# Antibody mutations against a Bacillaceae transcriptional regulator

The target, a transcriptional regulator from Bacillaceae: MSNESLLTLFRENLTLLQALGDPVRQDIIIILASNGELNVGEITALTELSRPAVSHHLKILKESNIIRMDKMGKNNVYSLDAKDSLKKLKGLISEVENSCNS

The starting antibody Fv, numbered sequentially along each chain: VH: QVQLQQSGAELVRPGTSVKISCKASGYISPHSSIGWVKQRPGHGLEWIGDILLAYGYTNYNEKFKGKATLTADTSSSTAYMQLSSLTSEDSAVYFCATLKRGPDYWGQGTTLTVSS VL: DIQMTQSSSSFSVSLGDRTTITCKASEDIKRVVAWFQQKPGNAPRLLISGRLTLQTGVPSRFSGSGSGKDYTLSITSLQTEDVATYYCQQAYSDTVTFGGGTKLEIK

This is the structural model for those sequences.
Amino acid sequence: MSNESLLTLFRENLTLLQALGDPVRQDIIIILASNGELNVGEITALTELSRPAVSHHLKILKESNIIRMDKMGKNNVYSLDAKDSLKKLKGLISEVENSCNS
Amino acid sequence: QVQLQQSGAELVRPGTSVKISCKASGYISPHSSIGWVKQRPGHGLEWIGDILLAYGYTNYNEKFKGKATLTADTSSSTAYMQLSSLTSEDSAVYFCATLKRGPDYWGQGTTLTVSS
Amino acid sequence: DIQMTQSSSSFSVSLGDRTTITCKASEDIKRVVAWFQQKPGNAPRLLISGRLTLQTGVPSRFSGSGSGKDYTLSITSLQTEDVATYYCQQAYSDTVTFGGGTKLEIK
Repeated sequence: MSNESLLTLFRENLTLLQALGDPVRQDIIIILASNGELNVGEITALTELSRPAVSHHLKILKESNIIRMDKMGKNNVYSLDAKDSLKKLKGLISEVENSCNS
Repeated sequence: QVQLQQSGAELVRPGTSVKISCKASGYISPHSSIGWVKQRPGHGLEWIGDILLAYGYTNYNEKFKGKATLTADTSSSTAYMQLSSLTSEDSAVYFCATLKRGPDYWGQGTTLTVSS
Repeated sequence: DIQMTQSSSSFSVSLGDRTTITCKASEDIKRVVAWFQQKPGNAPRLLISGRLTLQTGVPSRFSGSGSGKDYTLSITSLQTEDVATYYCQQAYSDTVTFGGGTKLEIK
């Protein structure tokens, strides 16, 4: 794989890497992993953040395809849904490893 | 230690607007928000909305959309609440607060009287 | 909106007694409840939040309990400085709502 192709894989993962590189968003991911589906109020109650701060971080995680939002009546409920994003990251890691072994 | 200082009491006529300020002295985390609460005798406490100081993101009680507008000036660490189209129903004490884990900080309250 | 009901608007208690204040939500709020203390002429003060967790600096004689729709603030060994009005609050839904308040008086 060429250096241009490897750089393309890096850029394709940029949003995901930026989203995962924040300790607050890491804490929210762990909260969802441990509790399943939660609304913003429930997530906020498990953090030291304000509700608007939690909503901001949830938007970033959703836009990075790490979590999904489902409407359940009046509530927006969040859960982990990172299968496609993790597949892309695994692709990058594999190609970096191949470059180092060559 | 944080202190929140609100602007002084207001006596205004129906149909006008008023802007209440809430100035923080001391450090406020970029993850902190300023919340606004209305208190009238016989009506208890009502949440109006919150603003995230670092980004200006707002969340409103639907009852107060169109009535209240929350803004912030991060350079002066000041949050503002504008109340428009005032009626006697808007006469109350209004509080600002930073609510999070650990010590909460509240303003002293601003009394608004709407009188014809 | 989720209604929060505090059935007692006021009651009298003796110093040193254990006191409970109740709050009922109109639907399950998943323990996302807070309790505030307000003394006359002052702003409210947060006592309990974060799924019934005592706030830093609040005396350990205060505690919160409950689940589903039914929640309780307990005060053991009541002190004179505990004379206040107490409000419950839910923040489970997008619209935060408060109970009507319970005023605590000394006999």

The structures here are models, so every effect on binding is a prediction rather than a measurement.

## The loops around the target's Ser50 and Arg51

With VH R101N and VL S93W, predicted affinity sinks far below that of the starting design. In that design, VH Arg101 in CDR-H3 rests against target Glu48, and the backbone of VL Ser93 in CDR-L3 hydrogen-bonds to target Arg51. The mutant cannot be placed reliably, so the lost charge and the added bulk are both suspects.

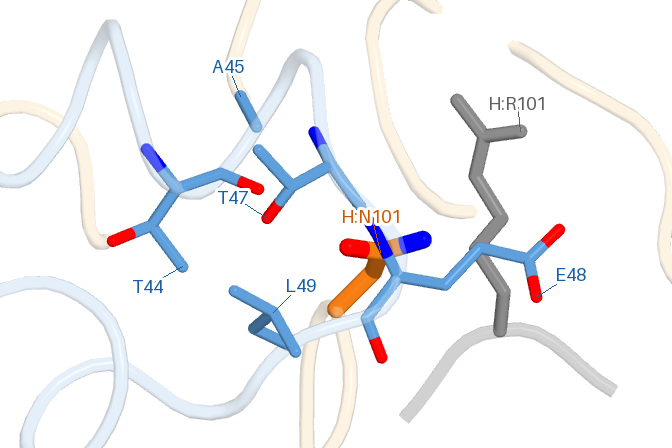
VH R101N laid onto the earlier pose near target Thr47, Glu48 and Leu49, with the old side chain gray, the new one orange and the target blue. Throughout, dashed lines are the polar contacts of just the one model drawn; some don't hold up in repeat predictions, and the text doesn't count them.

Following VH S33K and VL R51K, the target is expected to be bound far more weakly. VH Ser33 in CDR-H1 hydrogen-bonds to target Ser50 and meets Pro52, while VL Arg51 in CDR-L2 lies against target Leu46. No dependable pose emerges. Lysine may be too long for position 33, though either mutation could be responsible.

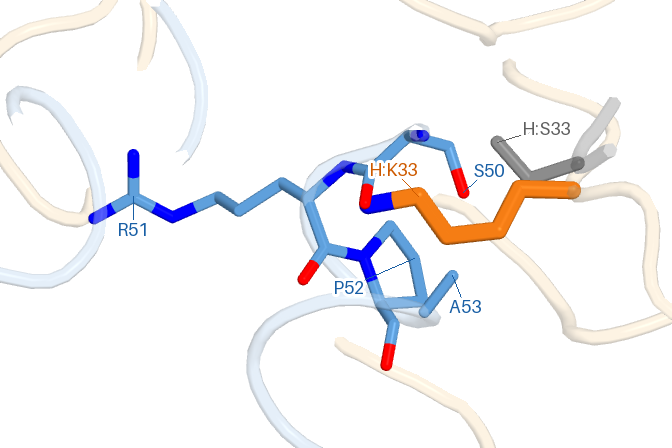
VH S33K laid onto the earlier pose near target Ser50 and Pro52.

If the binder acquires VH N59Y and VL S93T, the modeled complex is about as stable as before. VH Tyr59 in CDR-H2 leans on target Arg51, which asparagine only grazed, and VL Thr93 keeps the backbone bond. VH His31 also gains a hydrogen bond to target His57. These extra contacts bring no clear benefit, and the starting design stays.

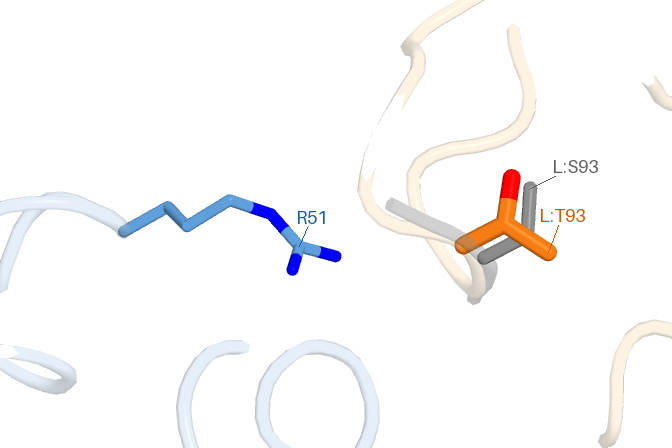
VL S93T beside target Arg51.

The predicted consequence of VH S33G and VL K30R is stronger binding. VH Gly33 gives up serine's hydrogen bond and only brushes target Ser50 and Pro52. In CDR-L1, VL Arg30 keeps lysine's contact with target Glu42 and adds a salt bridge. Either that charge pairing or the extra room at 33 could explain the gain, and both mutations are carried forward.

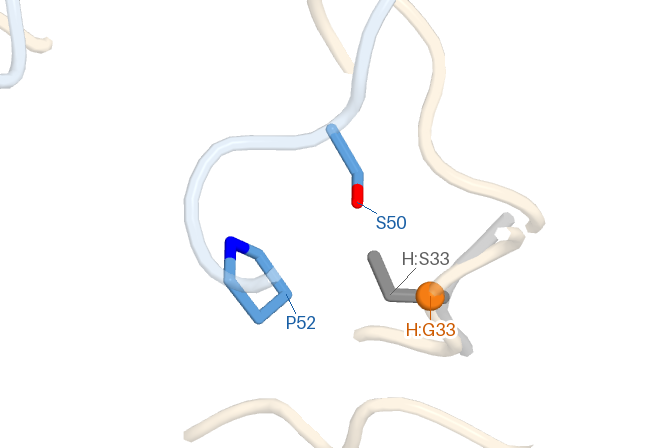
VH S33G beside target Ser50 and Pro52.

The VL S93D mutant's predicted affinity stays level with the best design so far. The backbone bond to target Arg51 disappears, and aspartate makes only glancing contact with Arg51 and Asn75. An acid near an arginine does not guarantee a salt bridge. Serine stays.

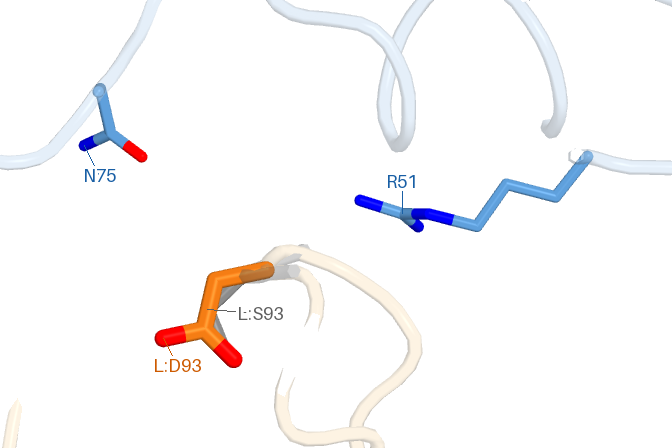
VL S93D near target Arg51 and Asn75.

## The heavy chain along the target's Ser50 to Lys59

After VH D50S, the target is predicted to be held far more weakly. VH Asp50 in CDR-H2 sits against target Pro52, and with serine the model finds no trustworthy pose. That contact alone hardly explains the loss; the aspartate may also support the surrounding loops.

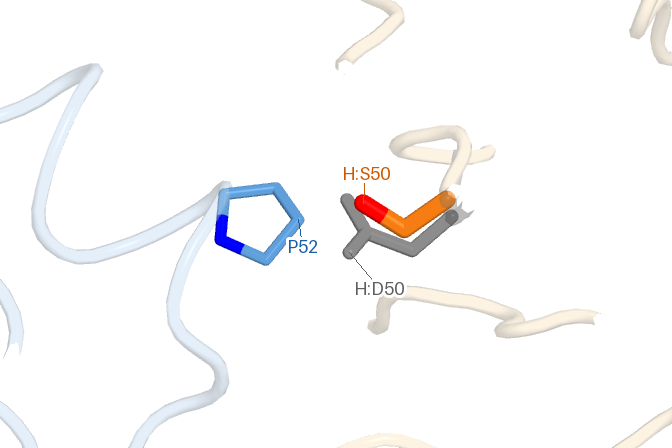
VH D50S beside target Pro52.

With VH H31N, the complex is computed to be more stable. Histidine only skims target Ser50 and Ala53. Asparagine settles against Leu49 and Ala53, hydrogen-bonds to His57, and bonds to Ser50 through its backbone. The compact amide probably lets CDR-H1 sit closer while supplying a polar partner. This mutant becomes the best design so far.

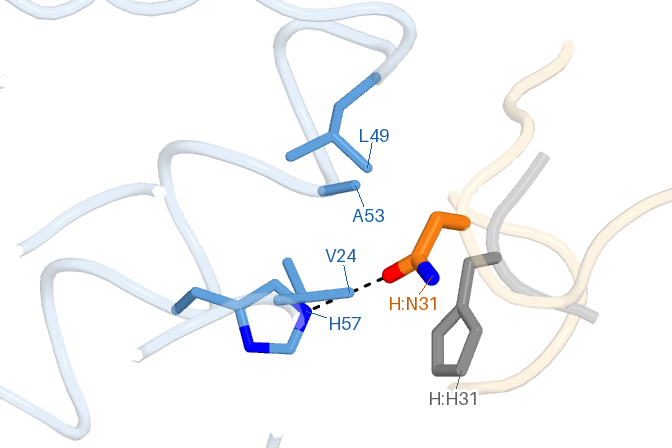
VH H31N among target Leu49, Ala53 and His57.

The expected result of VH L99K is greatly weakened binding. This CDR-H3 leucine covers target Ser50 and Pro52, whereas lysine merely grazes Glu48. VH Gly33 gains a backbone bond to Ser50, but VH Arg101 loses target Ala45 and Thr47, and VL Tyr92 loses its bond to target Asn75. A charge here seems to disturb contacts well beyond its own.

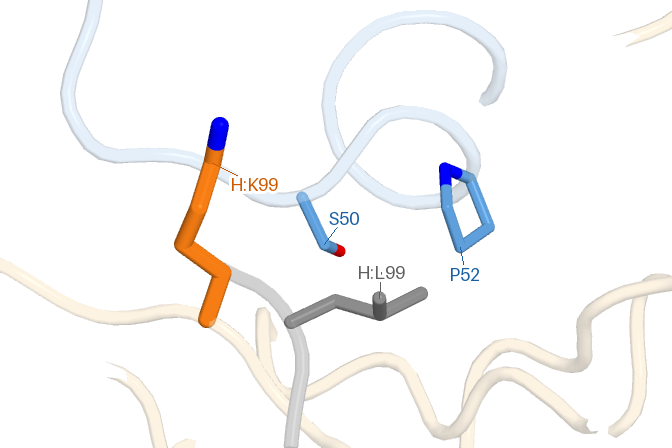
VH L99K near target Ser50 and Pro52.

For VH Y57W with VL G50E, predicted affinity falls far below the best design so far. In CDR-H2, tryptophan rests on target His56 where tyrosine met Ser55. In CDR-L2, glutamate is as loosely engaged with target Ala45 as glycine was. The salt bridge from VH Arg101 to target Glu48 disappears, as do the contact of VL Arg30 with Glu42 and the bond from VL Tyr92 to Asn75. The blame cannot be divided between the mutations.

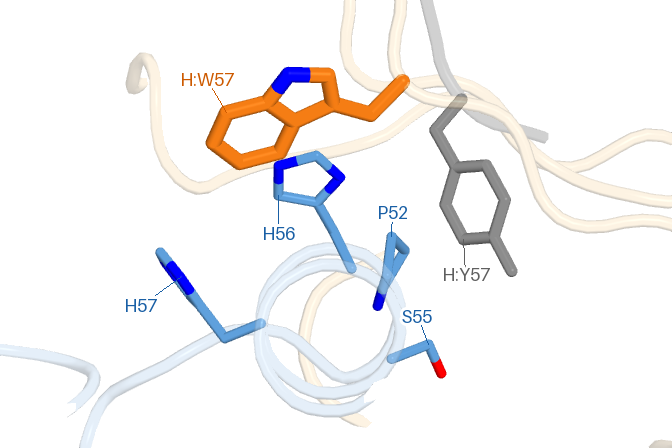
VH Y57W near target Ser55 and His56.

Following VH Y57D, the target is predicted to be bound better. In place of tyrosine's contact with target Ser55, aspartate nestles against His56, hydrogen-bonds to it and forms a salt bridge with Lys59. A small acid appears to suit this basic stretch of helix better than a ring does. The mutation is kept, although VH Arg101 loses contact with target Ala45.

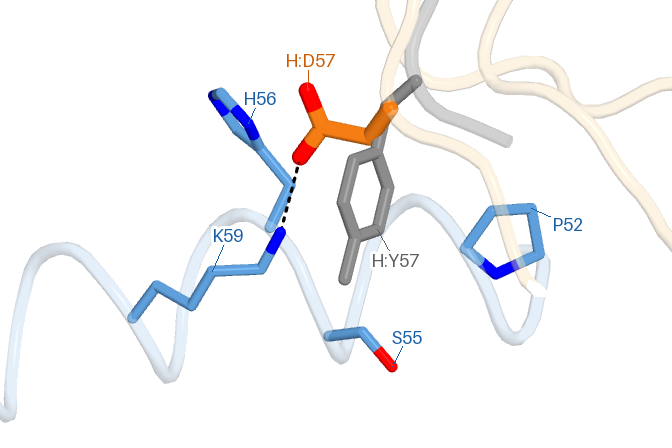
VH Y57D with target His56 and Lys59.

## The loops facing the target's Leu46 to Ala53

Once the binder carries VH N31I and VH K100Y, the modeled complex is less stable. Isoleucine makes no lasting contact, forfeiting asparagine's hydrogen bonds to target Ser50 and His57. In CDR-H3, tyrosine leans on target Ser50, which lysine only brushed, but the pair is a net loss.

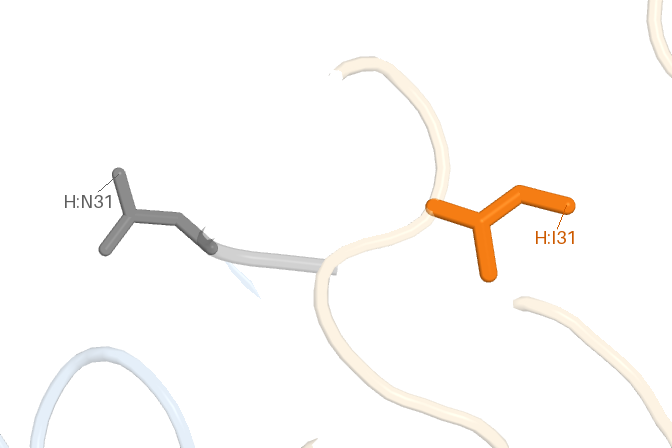
VH N31I with the old binder laid onto the new pose, and no target residue close enough to draw.

The computed effect of VH L99K, now on the design containing VH Asp57, is weaker binding. Here leucine only skims target Ser50, and lysine stays loosely near Glu48, Leu49 and Ser50. A penalty despite so little contact suggests that leucine also helps organize the antibody's own loops.

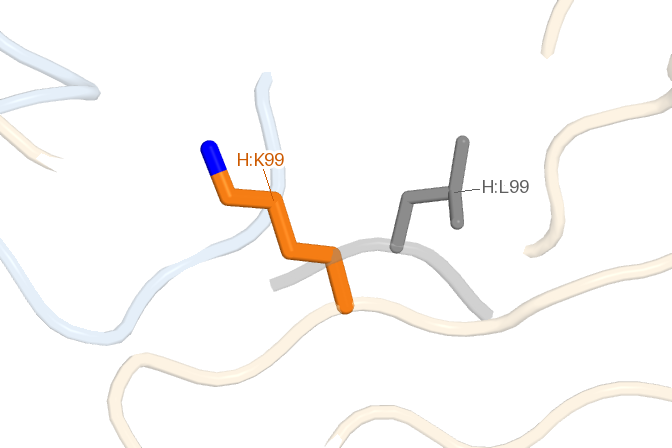
VH L99K, with no target residue close enough to draw.

The VL R51H mutant's predicted affinity drops below the best design so far. Arginine lies against target Leu46, while histidine keeps no steady contact. Arginine's long side chain can serve as a packing surface, and the shorter ring probably cannot reach.

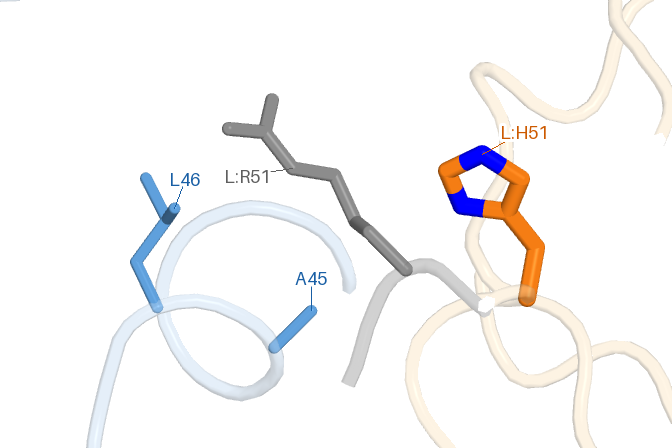
VL R51H near target Ala45 and Leu46.

After VH S32R, the target is expected to be bound about as well as before. Either side chain at this CDR-H1 position only grazes target Ser50. Elsewhere, VH Asn31 gains a bond between its backbone and that of Ser50, VH Lys100 forms a salt bridge with target Glu48, and VH Arg101 regains Ala45. These additions yield no clear advantage, so serine stays.

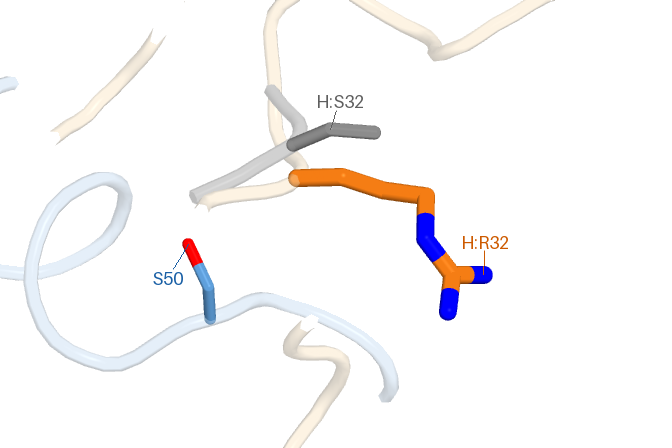
VH S32R beside target Ser50.

With VH N31I alone, the complex is predicted to be less stable. Isoleucine hovers near target Leu49, Ser50 and Ala53 without asparagine's hydrogen bonds, and VH Asp57 no longer presses against target His56. This isolates a cost at position 31, where a hydrophobic side chain apparently cannot replace the polar fit.

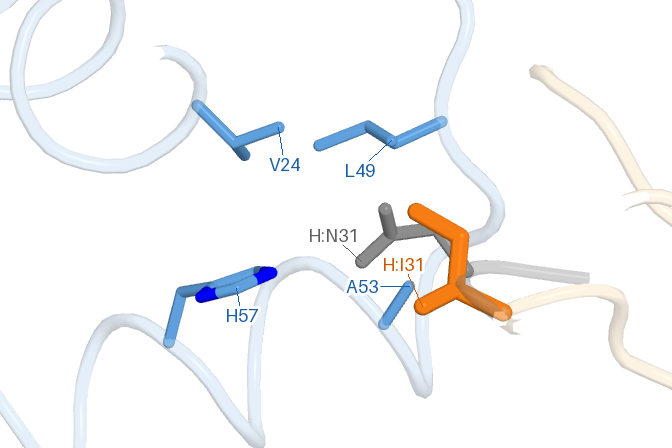
VH N31I among target Leu49, Ala53 and His57.

The predicted consequence of VH G33I is much weaker binding. Glycine's backbone hydrogen-bonds to target Ser50, and the isoleucine mutant has no reliable pose. Together with the earlier lysine mutant, this suggests there is little room for a side chain here.

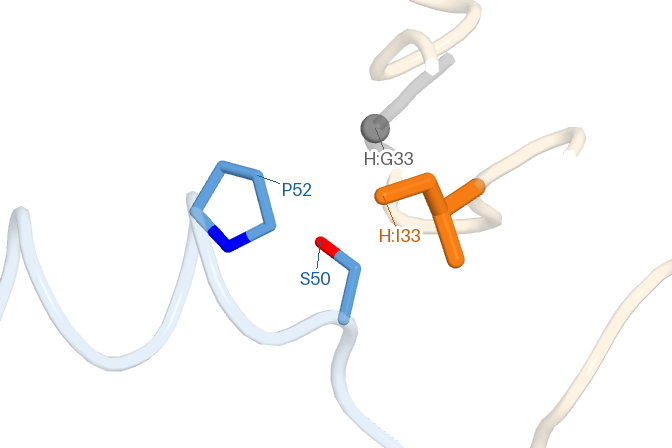
VH G33I beside target Ser50 and Pro52.

## CDR-H3 and CDR-L3

With VH D104L and VL V96L, predicted affinity rises above the best design so far. VH position 104 has no steady target contact with either residue. VL Leu96 reaches target Arg51, which the shorter valine did not. VH Arg101 trades its packing against target Glu48 for Thr44 and Ala45, and gains a bond between its backbone and that of Leu49. The gain may come from leucine's reach, a resettled CDR-H3 or both, and both mutations are kept.

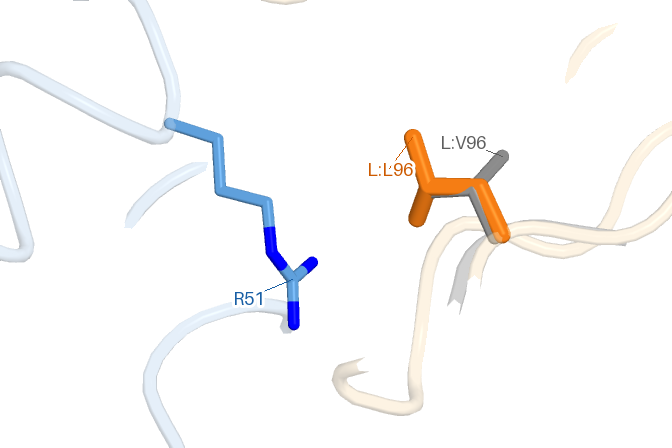
VL V96L beside target Arg51.

## The whole interface

The best design overall carries VH H31N, S33G, Y57D and D104L with VL K30R and V96L. Its interface is confidently modeled, and it is predicted to bind far better than the starting design.

Its sequence: VH: QVQLQQSGAELVRPGTSVKISCKASGYISPNSGIGWVKQRPGHGLEWIGDILLAYGDTNYNEKFKGKATLTADTSSSTAYMQLSSLTSEDSAVYFCATLKRGPLYWGQGTTLTVSS VL: DIQMTQSSSSFSVSLGDRTTITCKASEDIRRVVAWFQQKPGNAPRLLISGRLTLQTGVPSRFSGSGSGKDYTLSITSLQTEDVATYYCQQAYSDTLTFGGGTKLEIK

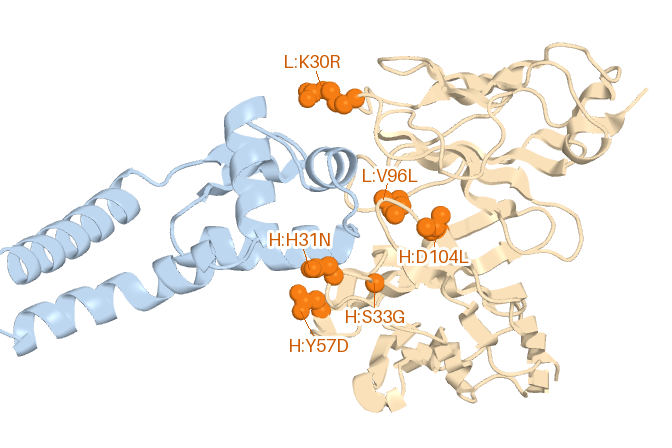
The final complex, with the target pale blue, the binder pale orange and the side chains that differ from the start as orange spheres.

The predictions favor complementary charges across this surface: VL Arg30 for target Glu42, VH Arg101 for Glu48, VL Asp94 for Arg51, and VH Asp57 for His56 and Lys59. Target Arg51 also takes backbone bonds from VL Ala91 and Ser93 and packs against VL Leu96. VL Val32, Arg51 and Tyr92 cover the target from Asn39 to Leu46, with Tyr92 also reaching Asn75.

Around target Ser50, Pro52 and Ala53, the models favor a close fit: a small polar asparagine at VH 31, glycine at VH 33, aspartate at VH 50 and leucine at VH 99, with VH Leu52 and Tyr55 extending the contact to target His56. They argue against bulk at VH 33, isoleucine at VH 31, lysine at VH 99, serine at VH 50 and histidine at VL 51.